# Nanobody mutations against an FMN-binding domain: questions and answers

The target is an FMN-binding domain-containing protein from Actinomycetes; the sequence shown may be one domain of it. The binder is a nanobody. Every structure and every outcome here comes from a structure prediction model; nothing has been measured in an assay.

Target sequence: MTGDAVSTRYGDVQVQITVAGGKVTAATVTEVPWSDHKDQEINSRAVPILNDEAVSAQSSSIDMVSGATFTSEGYIQSLQSALDQAGL

Starting nanobody: QVQLVESGGGLVQAGGSLRLSCAASGNNYRILAMGWYRQTPGSQRELVATIEAENGRFAGNTNYVDSVKGRFTISGDNAKNTVYLQMSSLKPEDTAVYYCNLFLRDLPRRRYYDYWGQGTQVTVSS

The predicted pose of the binder on its target:
């Protein structure tokens, strides 16, 4: 299931989840700001953390990543959209 | 304890190819991502490529800096906990020390950590 793309000040964030047996087994981004060195520095760390939190929490109620507020906010919104589509 | 074993660097002519390897060992962690960064003297270490893990397996996204897209490919071997960077069409500006990075969740402590390899020199002559 792929959530809505969420616009942030720095670009779009879009999350895709894999569901098996009524559980989220994986989360990944299909879009995230990556256009410059700062985006890459922030999101190369923030995205893996957010993915791990999404699977652990089984919900969009996850912690934001320090220094990556816009990415975290966009991630959470897109994740909730993906969860809604999966009926979770 | 976590260890990273890098290999594959060296001297190569422009237009040539090299393959870097980085094997991660240890237990009690979940791999979140692995990748390669590079650094030249007087500059900050910069990202080259990453591969994200899904549930500890190298099945997630790959990401590249624009300057290497189409020339470098990152891949993973889950059985060996090893990532590879295939570098093709090498240019003199690719000359740098290349560092393997392991980004993980420590399971007992529930914290995120980076581990870095010792670095391997890649030199591309014109």
């Amino acid at each position: 299931m792929t959530g809505d793309a969420v616009s942030t000040r720095y670009g779009d964030v879009q999350v895709q989840i894999t569901v098996a047996g009524g559980k989220v087994t994986a989360a990944t981004v299909t879009e995230v700001p990556w256009s410059d060195h700062k985006d890459q520095e922030i999101n190369s760390r923030a995205v893996p953390i957010l993915n791990d939190e999404a699977v652990s929490a089984q919900s969009s109620s996850i912690d934001m990543v320090s220094g990556a507020t816009f990415t975290s906010e966009g991630y959470i919104q897109s994740l909730q959209s993906a969860l809604d589509q999966a009926g979770l | 304890q976590v260890q990273l074993v890098e290999s594959g660097g060296g001297l190569v002519q422009a237009g040539g190819s090299l393959r870097l390897s980085c094997a991660a060992s240890g237990n009690n962690y979940r791999i979140l991502a692995m990748g390669w960064y590079r650094q030249t003297p007087g500059s900050q270490r910069e990202l080259v490529a990453t591969i994200e893990a899904e549930n500890g397996r190298f099945a997630g996204n790959t990401n590249y800096v624009d300057s290497v897209k189409g020339r470098f490919t990152i891949s993973g071997d889950n059985a060996k906990n090893t990532v590879y960077l295939q570098m093709s069409s090498l240019k003199p500006e690719d000359t740098a020390v290349y560092y393997c990075n392991l980004f993980l969740r420590d399971l007992p402590r529930r914290r995120y950590y980076d581990y870095w390899g010792q670095g391997t020199q890649v030199t591309v002559s014109s």

Residues are numbered sequentially along each chain, not by an antibody scheme.

In the starting model, the nanobody sits mainly on target helix residues R45 to D52, and reaches W34 in a loop and A26 to V29 in a strand. From CDR1, R30 forms a salt bridge with target D52, L32 rests on P48 and D52, and A33 touches P48. From CDR2, E54 lies against A26. From CDR3, F103 covers R45, P48 and I49, Y112 contacts I49 and D52 and hydrogen-bonds to D52, and D114 forms a salt bridge with R45. The framework adds L47 and N63 against W34, a backbone hydrogen bond from Y64 to W34, and N61 bonded to T28 and the backbone of V29.

Each question changes the parent sequence, meaning the best design so far.

## E54->I/N55->R

Q: Both mutations are in CDR2. E54 lies against target A26, and N55 only grazes T25. What do a greasy residue at 54 and a positive one at 55 do?

A: The pair is predicted to stabilize the complex, and it becomes the parent sequence. I54 still touches A26 and R55 still only grazes T25, while Y112 loses its packing against D52. The contacts hardly explain the gain; perhaps a hydrophobic side chain simply suits A26 better than a charged one.

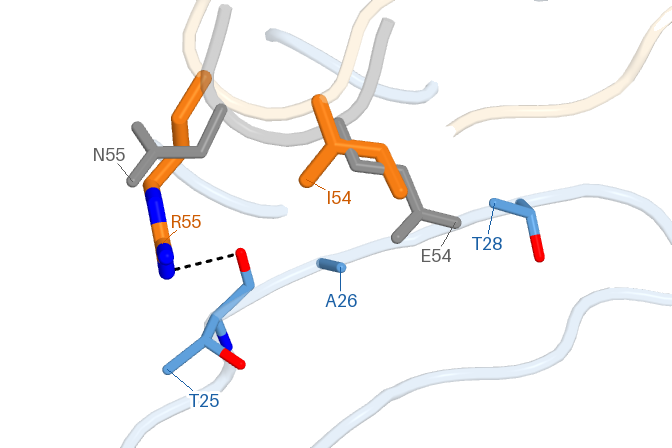
E54->I/N55->R near target T25, A26 and T28, with old side chains gray, new ones orange and target residues blue. Dashes in these pictures mark polar contacts in a single prediction; the text goes by what most predictions agree on, which may be fewer bonds.

## L32->N/R55->K

Q: L32 in CDR1 rests on target P48 and D52; R55 in CDR2 lightly meets T25. Can 32 be polar while 55 keeps its charge in a different shape?

A: Predicted affinity is far lower, and the parent sequence stays. The model offers no dependable placement for either new side chain. Placing polar N where L met P48 may be costly, but the two mutations cannot be separated.

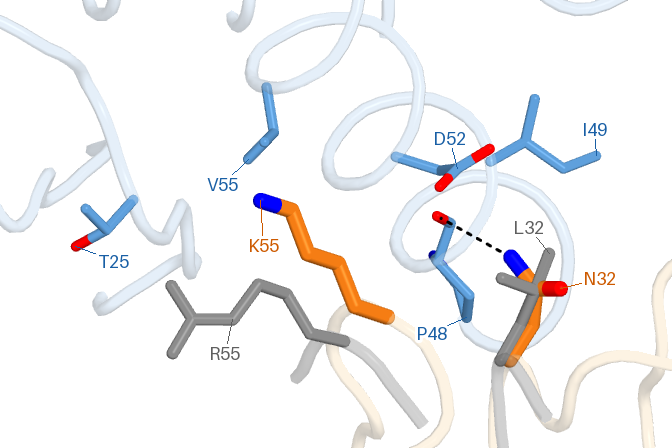
L32->N/R55->K near target T25, P48, I49, D52 and V55.

## L32->F/F103->W

Q: L32 touches target P48 and D52, and F103 in CDR3 covers R45, P48 and I49. What happens when both become larger aromatics?

A: The design is predicted to be very harmful, so it is not carried forward. F32 adds I49 to its contacts, and W103 gains a hydrogen bond to the backbone of R45 but leaves P48. Elsewhere, E52 gains contacts with P48 and N51, while N101 loses its hydrogen bond to R45. The added bulk may fit poorly, despite the extra contacts.

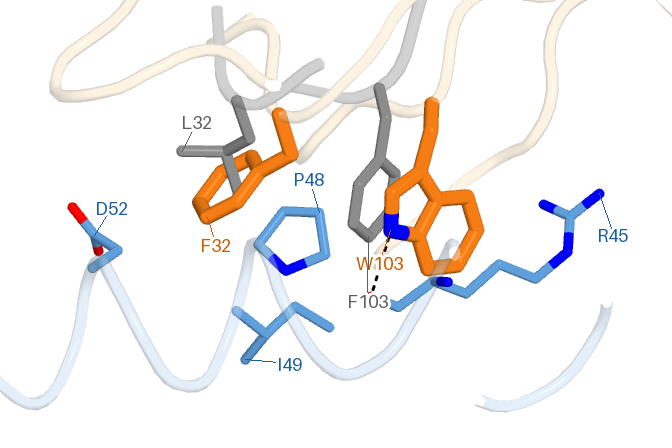
L32->F/F103->W near target R45, P48, I49 and D52.

## L32->V/R105->K

Q: L32 touches target P48 and D52, and R105 in CDR3 forms a salt bridge with D52. How does the complex respond to a shorter hydrophobic residue and a different positive one?

A: The modelled interaction gets stronger, and this design becomes the parent sequence. V32 keeps both of L32's contacts. K105 is left with only a loose approach to D52, yet R55 now reaches V55 and Y112 regains its packing on D52. A smaller side chain at 32 may fit more easily, though the pair was tested together.

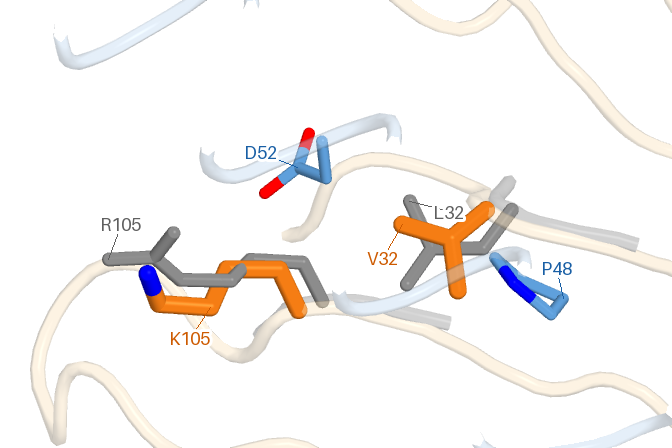
L32->V/R105->K near target P48 and D52.

## R55->K/Y112->R

Q: R55 now rests on target V55. Y112 in CDR3 contacts I49 and D52 and hydrogen-bonds to D52. Can K replace the first and R the second?

A: The pair is predicted to destabilize the complex severely, and the parent sequence is unchanged. Neither new residue has a reliable modelled position. R could in principle attract D52, but it lacks the aromatic ring that Y sets against I49, which may matter here.

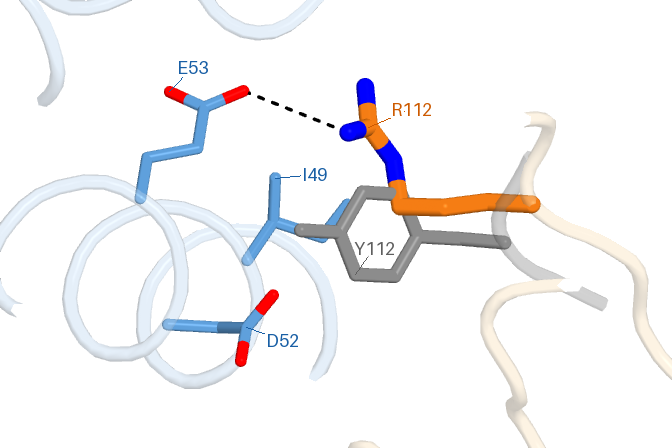
Y112->R near target I49, D52 and E53.

## T50->N/F103->M

Q: T50 in CDR2 has no steady contact with the target, while F103 covers R45, P48 and I49. What follows from a longer polar side chain at 50 and a flexible, unbranched one at 103?

A: The change is predicted to be helpful, and the parent sequence now carries both mutations. N50 hydrogen-bonds to the backbone of target S44. M103 keeps R45 and P48 but gives up I49. R30 also gains a hydrogen bond to S56, L47 meets S44, and Y112 reaches E53. The new bond from N50 is a plausible contributor, but M103 may share the credit.

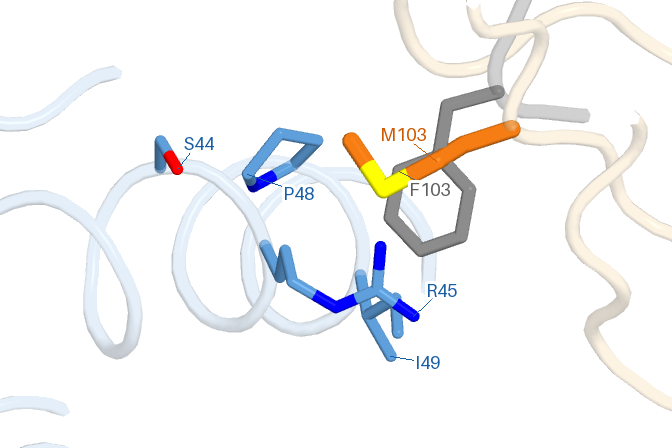
F103->M near target S44, R45, P48 and I49.

## M103->Q/Y112->N

Q: M103 lies on target R45 and P48; Y112 touches I49, D52 and E53 and hydrogen-bonds to D52. Can two amide side chains take over?

A: Predicted affinity drops sharply, and the parent sequence stays. Q103 bonds to the backbone of R45 but loses P48, and N112 keeps only I49. Contacts made by R55, N61 and Y64 also disappear. Trading hydrophobic and aromatic surface for small polar groups probably leaves the helix less well covered.

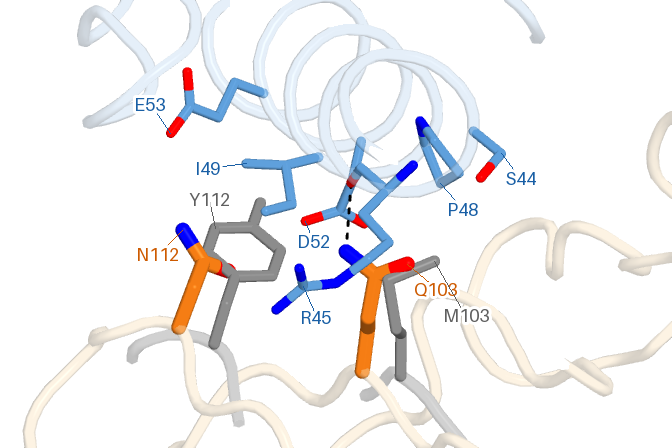
M103->Q/Y112->N near target S44, R45, P48, I49, D52 and E53.

## R30->S/N50->D

Q: R30 in CDR1 forms a salt bridge with target D52 and a hydrogen bond to S56; N50 bonds to the backbone of S44. What if the first loses its charge and the second gains a negative one?

A: The design is predicted to be badly harmful and is set aside. Neither replacement is placed with confidence. S30 cannot form a salt bridge with D52, which is one likely cost; the share due to D50 is unknown.

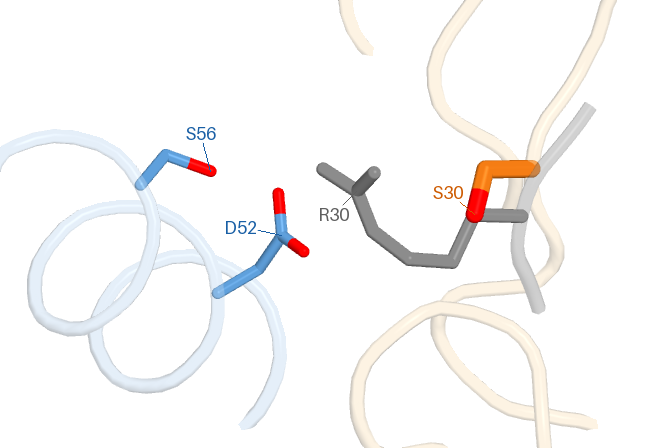
R30->S near target D52 and S56.

## I54->T/Y112->F

Q: I54 touches target A26. Y112 touches I49, D52 and E53 and hydrogen-bonds to D52. What does a more polar residue at 54 do alongside the loss of one hydroxyl at 112?

A: The modelled interaction gets much weaker, so the parent sequence holds. T54 still meets A26, and F112 still meets all three of its neighbors. What vanishes is the hydrogen bond to D52, a likely part of the loss, though T54 may contribute.

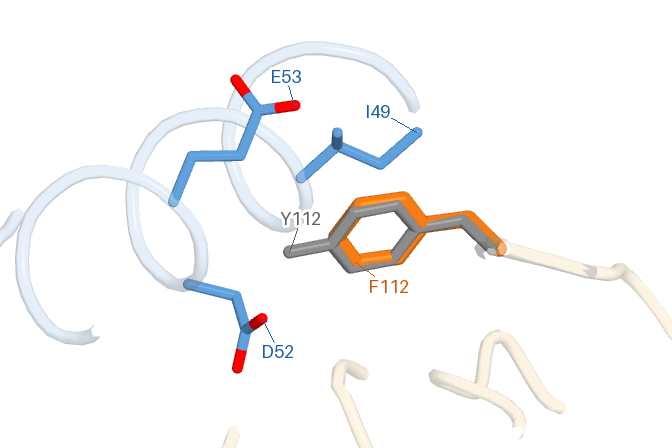
Y112->F near target I49, D52 and E53.

## E52->A/M103->L

Q: E52 in CDR2 loosely approaches target V47, P48 and N51; M103 lies on R45 and P48. Do a trimmed residue and a branched hydrophobic one serve as well?

A: No: the pair is predicted to destabilize the complex strongly, and it is not kept. A52 only grazes P48, while L103 exchanges P48 for I49. L is about as hydrophobic as M, so shape may matter at 103, but the contacts do not settle which mutation is to blame.

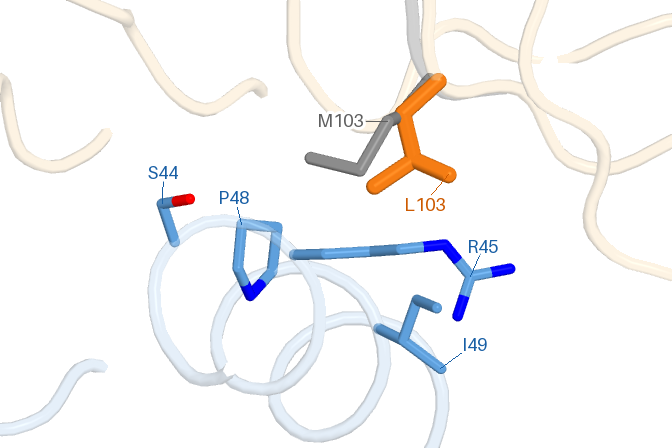
M103->L near target S44, R45, P48 and I49.

## V32->T/Y112->F

Q: V32 touches target P48 and D52, and Y112 combines its contacts on I49, D52 and E53 with a hydrogen bond to D52. T resembles V in shape, and F resembles Y. Is resemblance enough?

A: Predicted affinity is plainly lower, and the parent sequence remains. T32 and F112 keep their packing contacts, and K105 gains a salt bridge with D52. But Y112's hydrogen bond is gone, as are R30's to S56 and R55's contact with V55. Fewer polar links may outweigh the new salt bridge.

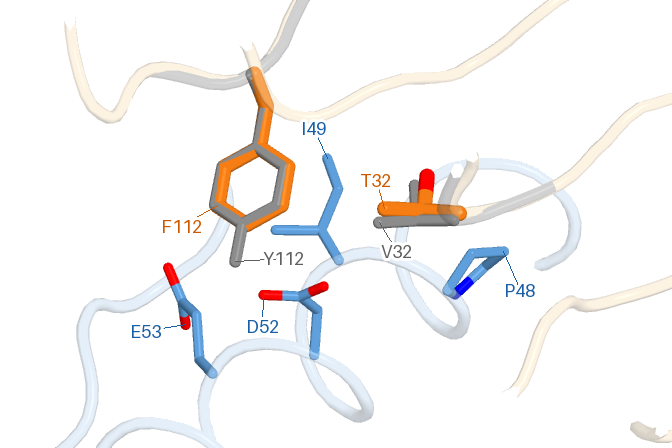
V32->T/Y112->F near target P48, I49, D52 and E53.

## E52->Q/I54->L

Q: E52 hovers near target V47, P48 and N51, and I54 touches A26. What do a neutral look-alike and a differently branched hydrophobic residue do?

A: This design is predicted to be highly harmful and goes no further. Q52 actually gains contact with P48 and a hydrogen bond to N51, and L54 still touches A26. However, N61 loses its bond to V29 and Y64 its backbone bond to W34. The local contacts do not explain the result; the losses farther away may.

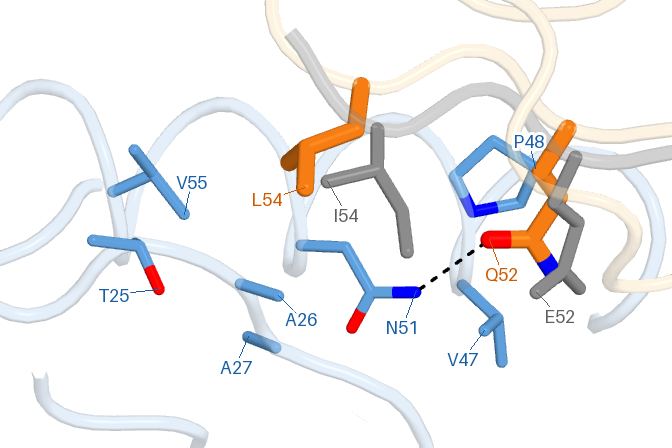
E52->Q/I54->L near target T25, A26, A27, V47, P48, N51 and V55.

## Y112->F/D114->L

Q: Y112 hydrogen-bonds to target D52, and D114 in CDR3 forms a salt bridge with R45. What if both polar links are removed?

A: Predicted affinity falls steeply, and the parent sequence stands. Neither new side chain has a trustworthy position. L114 cannot pair with the positive charge of R45, and F112 cannot hydrogen-bond through its side chain, so both losses may count.

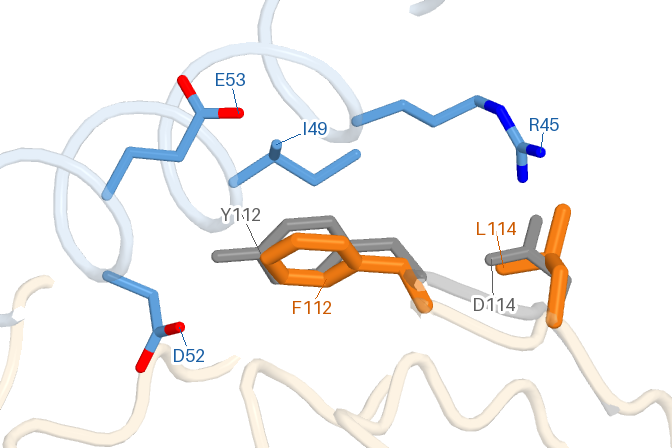
Y112->F/D114->L, laid onto the earlier design's pose, near target R45, I49, D52 and E53.

## A33->E/Y112->F

Q: A33 in CDR1 sits against target P48, and Y112 makes its usual contacts with I49, D52 and E53. Can 33 take a large negative residue while 112 loses its hydroxyl?

A: The complex is predicted to be strongly destabilized, and the design is dropped. No firm position emerges for either residue. A charged, much bulkier side chain is a poor match for P48, a likely but unisolated cause.

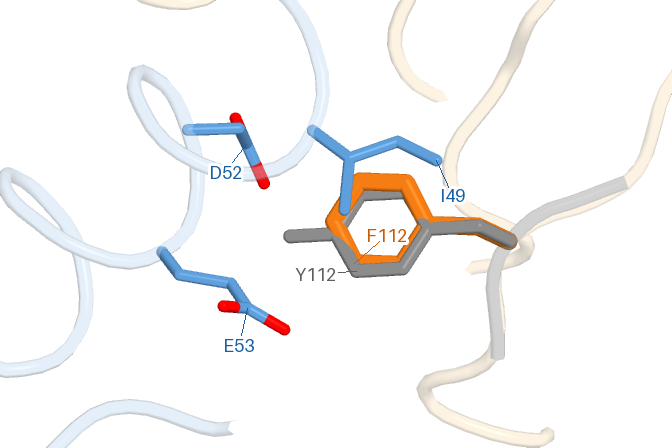
Y112->F, laid onto the earlier design's pose, near target I49, D52 and E53.

## I54->V/R55->Q

Q: I54 touches target A26; R55 rests on V55 and hydrogen-bonds to the backbone of T25. What do a slightly smaller hydrophobic residue and a neutral polar one change?

A: The pair is predicted to be harmless, with affinity about the same, so the parent sequence is retained. Every listed contact survives: V54 on A26, and Q55 on both V55 and T25. The positive charge at 55 may therefore matter little.

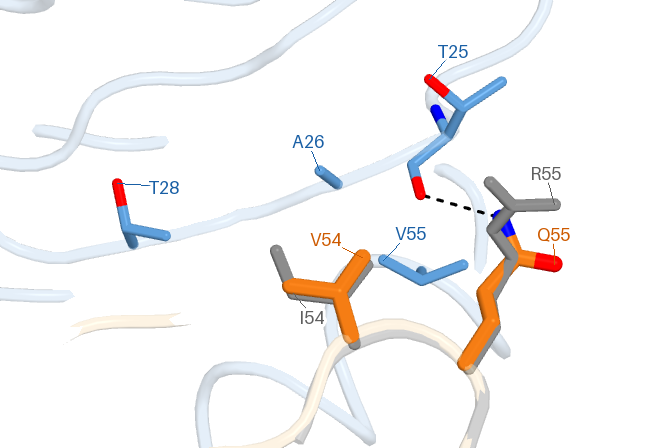
I54->V/R55->Q near target T25, A26, T28 and V55.

## I54->Y/K105->S

Q: I54 touches target A26, and K105 loosely approaches D52. What happens with a large aromatic residue at 54 and a small polar one at 105?

A: The modelled interaction becomes far weaker, leaving the parent sequence in place. Y54 still meets A26, S105 gains a hydrogen bond to D52, and N61 gains one to T28. Against that, R55 loses V55 and M103 loses P48. Y may be too large for 54, though S105 could also contribute.

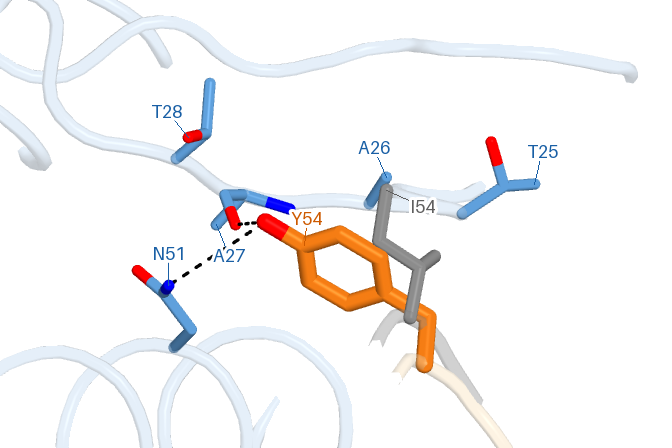
I54->Y near target T25, A26, A27, T28 and N51.

## E52->K/Y112->R

Q: E52 lies loosely near target V47, P48 and N51; Y112 holds I49, D52 and E53. Do two positive residues work in their places?

A: The design is predicted to be severely harmful, and the parent sequence is kept. Neither residue is modelled with confidence. R112 gives up the aromatic ring, a probable cost, while the effect of K52 cannot be separated.

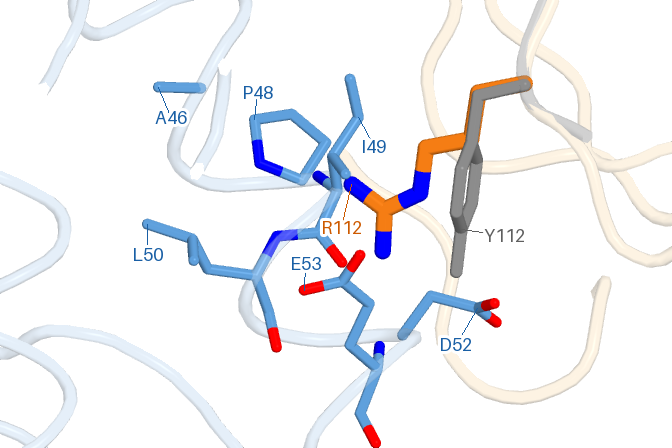
Y112->R, laid onto the earlier design's pose, near target A46, P48, I49, L50, D52 and E53.

## The resulting sequence

The best design is the parent sequence that carries L32->V, T50->N, E54->I, N55->R, F103->M and R105->K. Its predicted affinity is far higher than that of the starting nanobody, and its interface is modelled with confidence.

Best nanobody: QVQLVESGGGLVQAGGSLRLSCAASGNNYRIVAMGWYRQTPGSQRELVANIEAIRGRFAGNTNYVDSVKGRFTISGDNAKNTVYLQMSSLKPEDTAVYYCNLMLKDLPRRRYYDYWGQGTQVTVSS

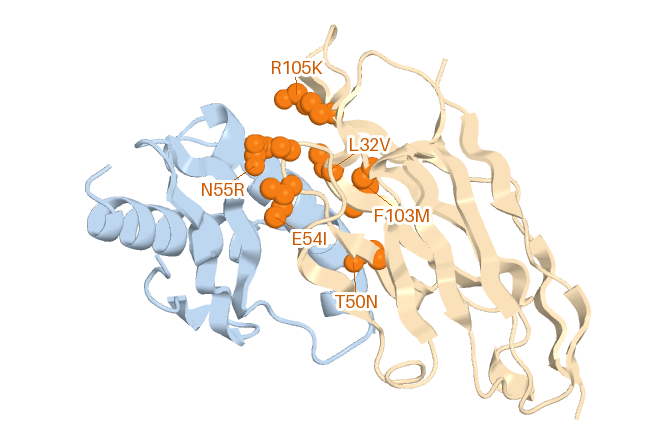
The whole complex, target pale blue and binder pale orange, with side chains that differ from the start shown as orange spheres.

## What this target wants from a binder

The predictions favor a binder that covers the target helix around R45, P48, I49 and D52 with modest hydrophobic groups, and frames them with well-matched polar links.

At 32, facing P48 and D52, they favor a small hydrophobic residue: V does well, while designs with N, F or T do worse. At 103, over R45 and P48, M sits in the best design, and those with W, Q or L fall behind. At 54, against A26, I and V look interchangeable, whereas designs with T, L or Y lose ground.

Y112 looks worth keeping for its ring and its hydrogen bond to D52. Every design with F, N or R there is worse, though each also carries a second mutation. R30 and D114 complement the charges of D52 and R45, and the designs that remove either charge do much worse, again with a partner mutation. N50 offers a bond to the backbone of S44; replacing it with D coincides with a large loss.

Position 55 seems to tolerate R or Q; K appears only in poor designs whose partner mutations may be responsible. K at 105 is acceptable without a firm salt bridge. E52 is best left alone for now, since A, Q and K all appear in weaker designs, without a clear reason in the contacts.

What to avoid, then, is bulk at 32 and 54, charge at 33, and the loss of polar partners for D52 and R45. Because mutations were tested in pairs, single changes would be the way to confirm each lesson.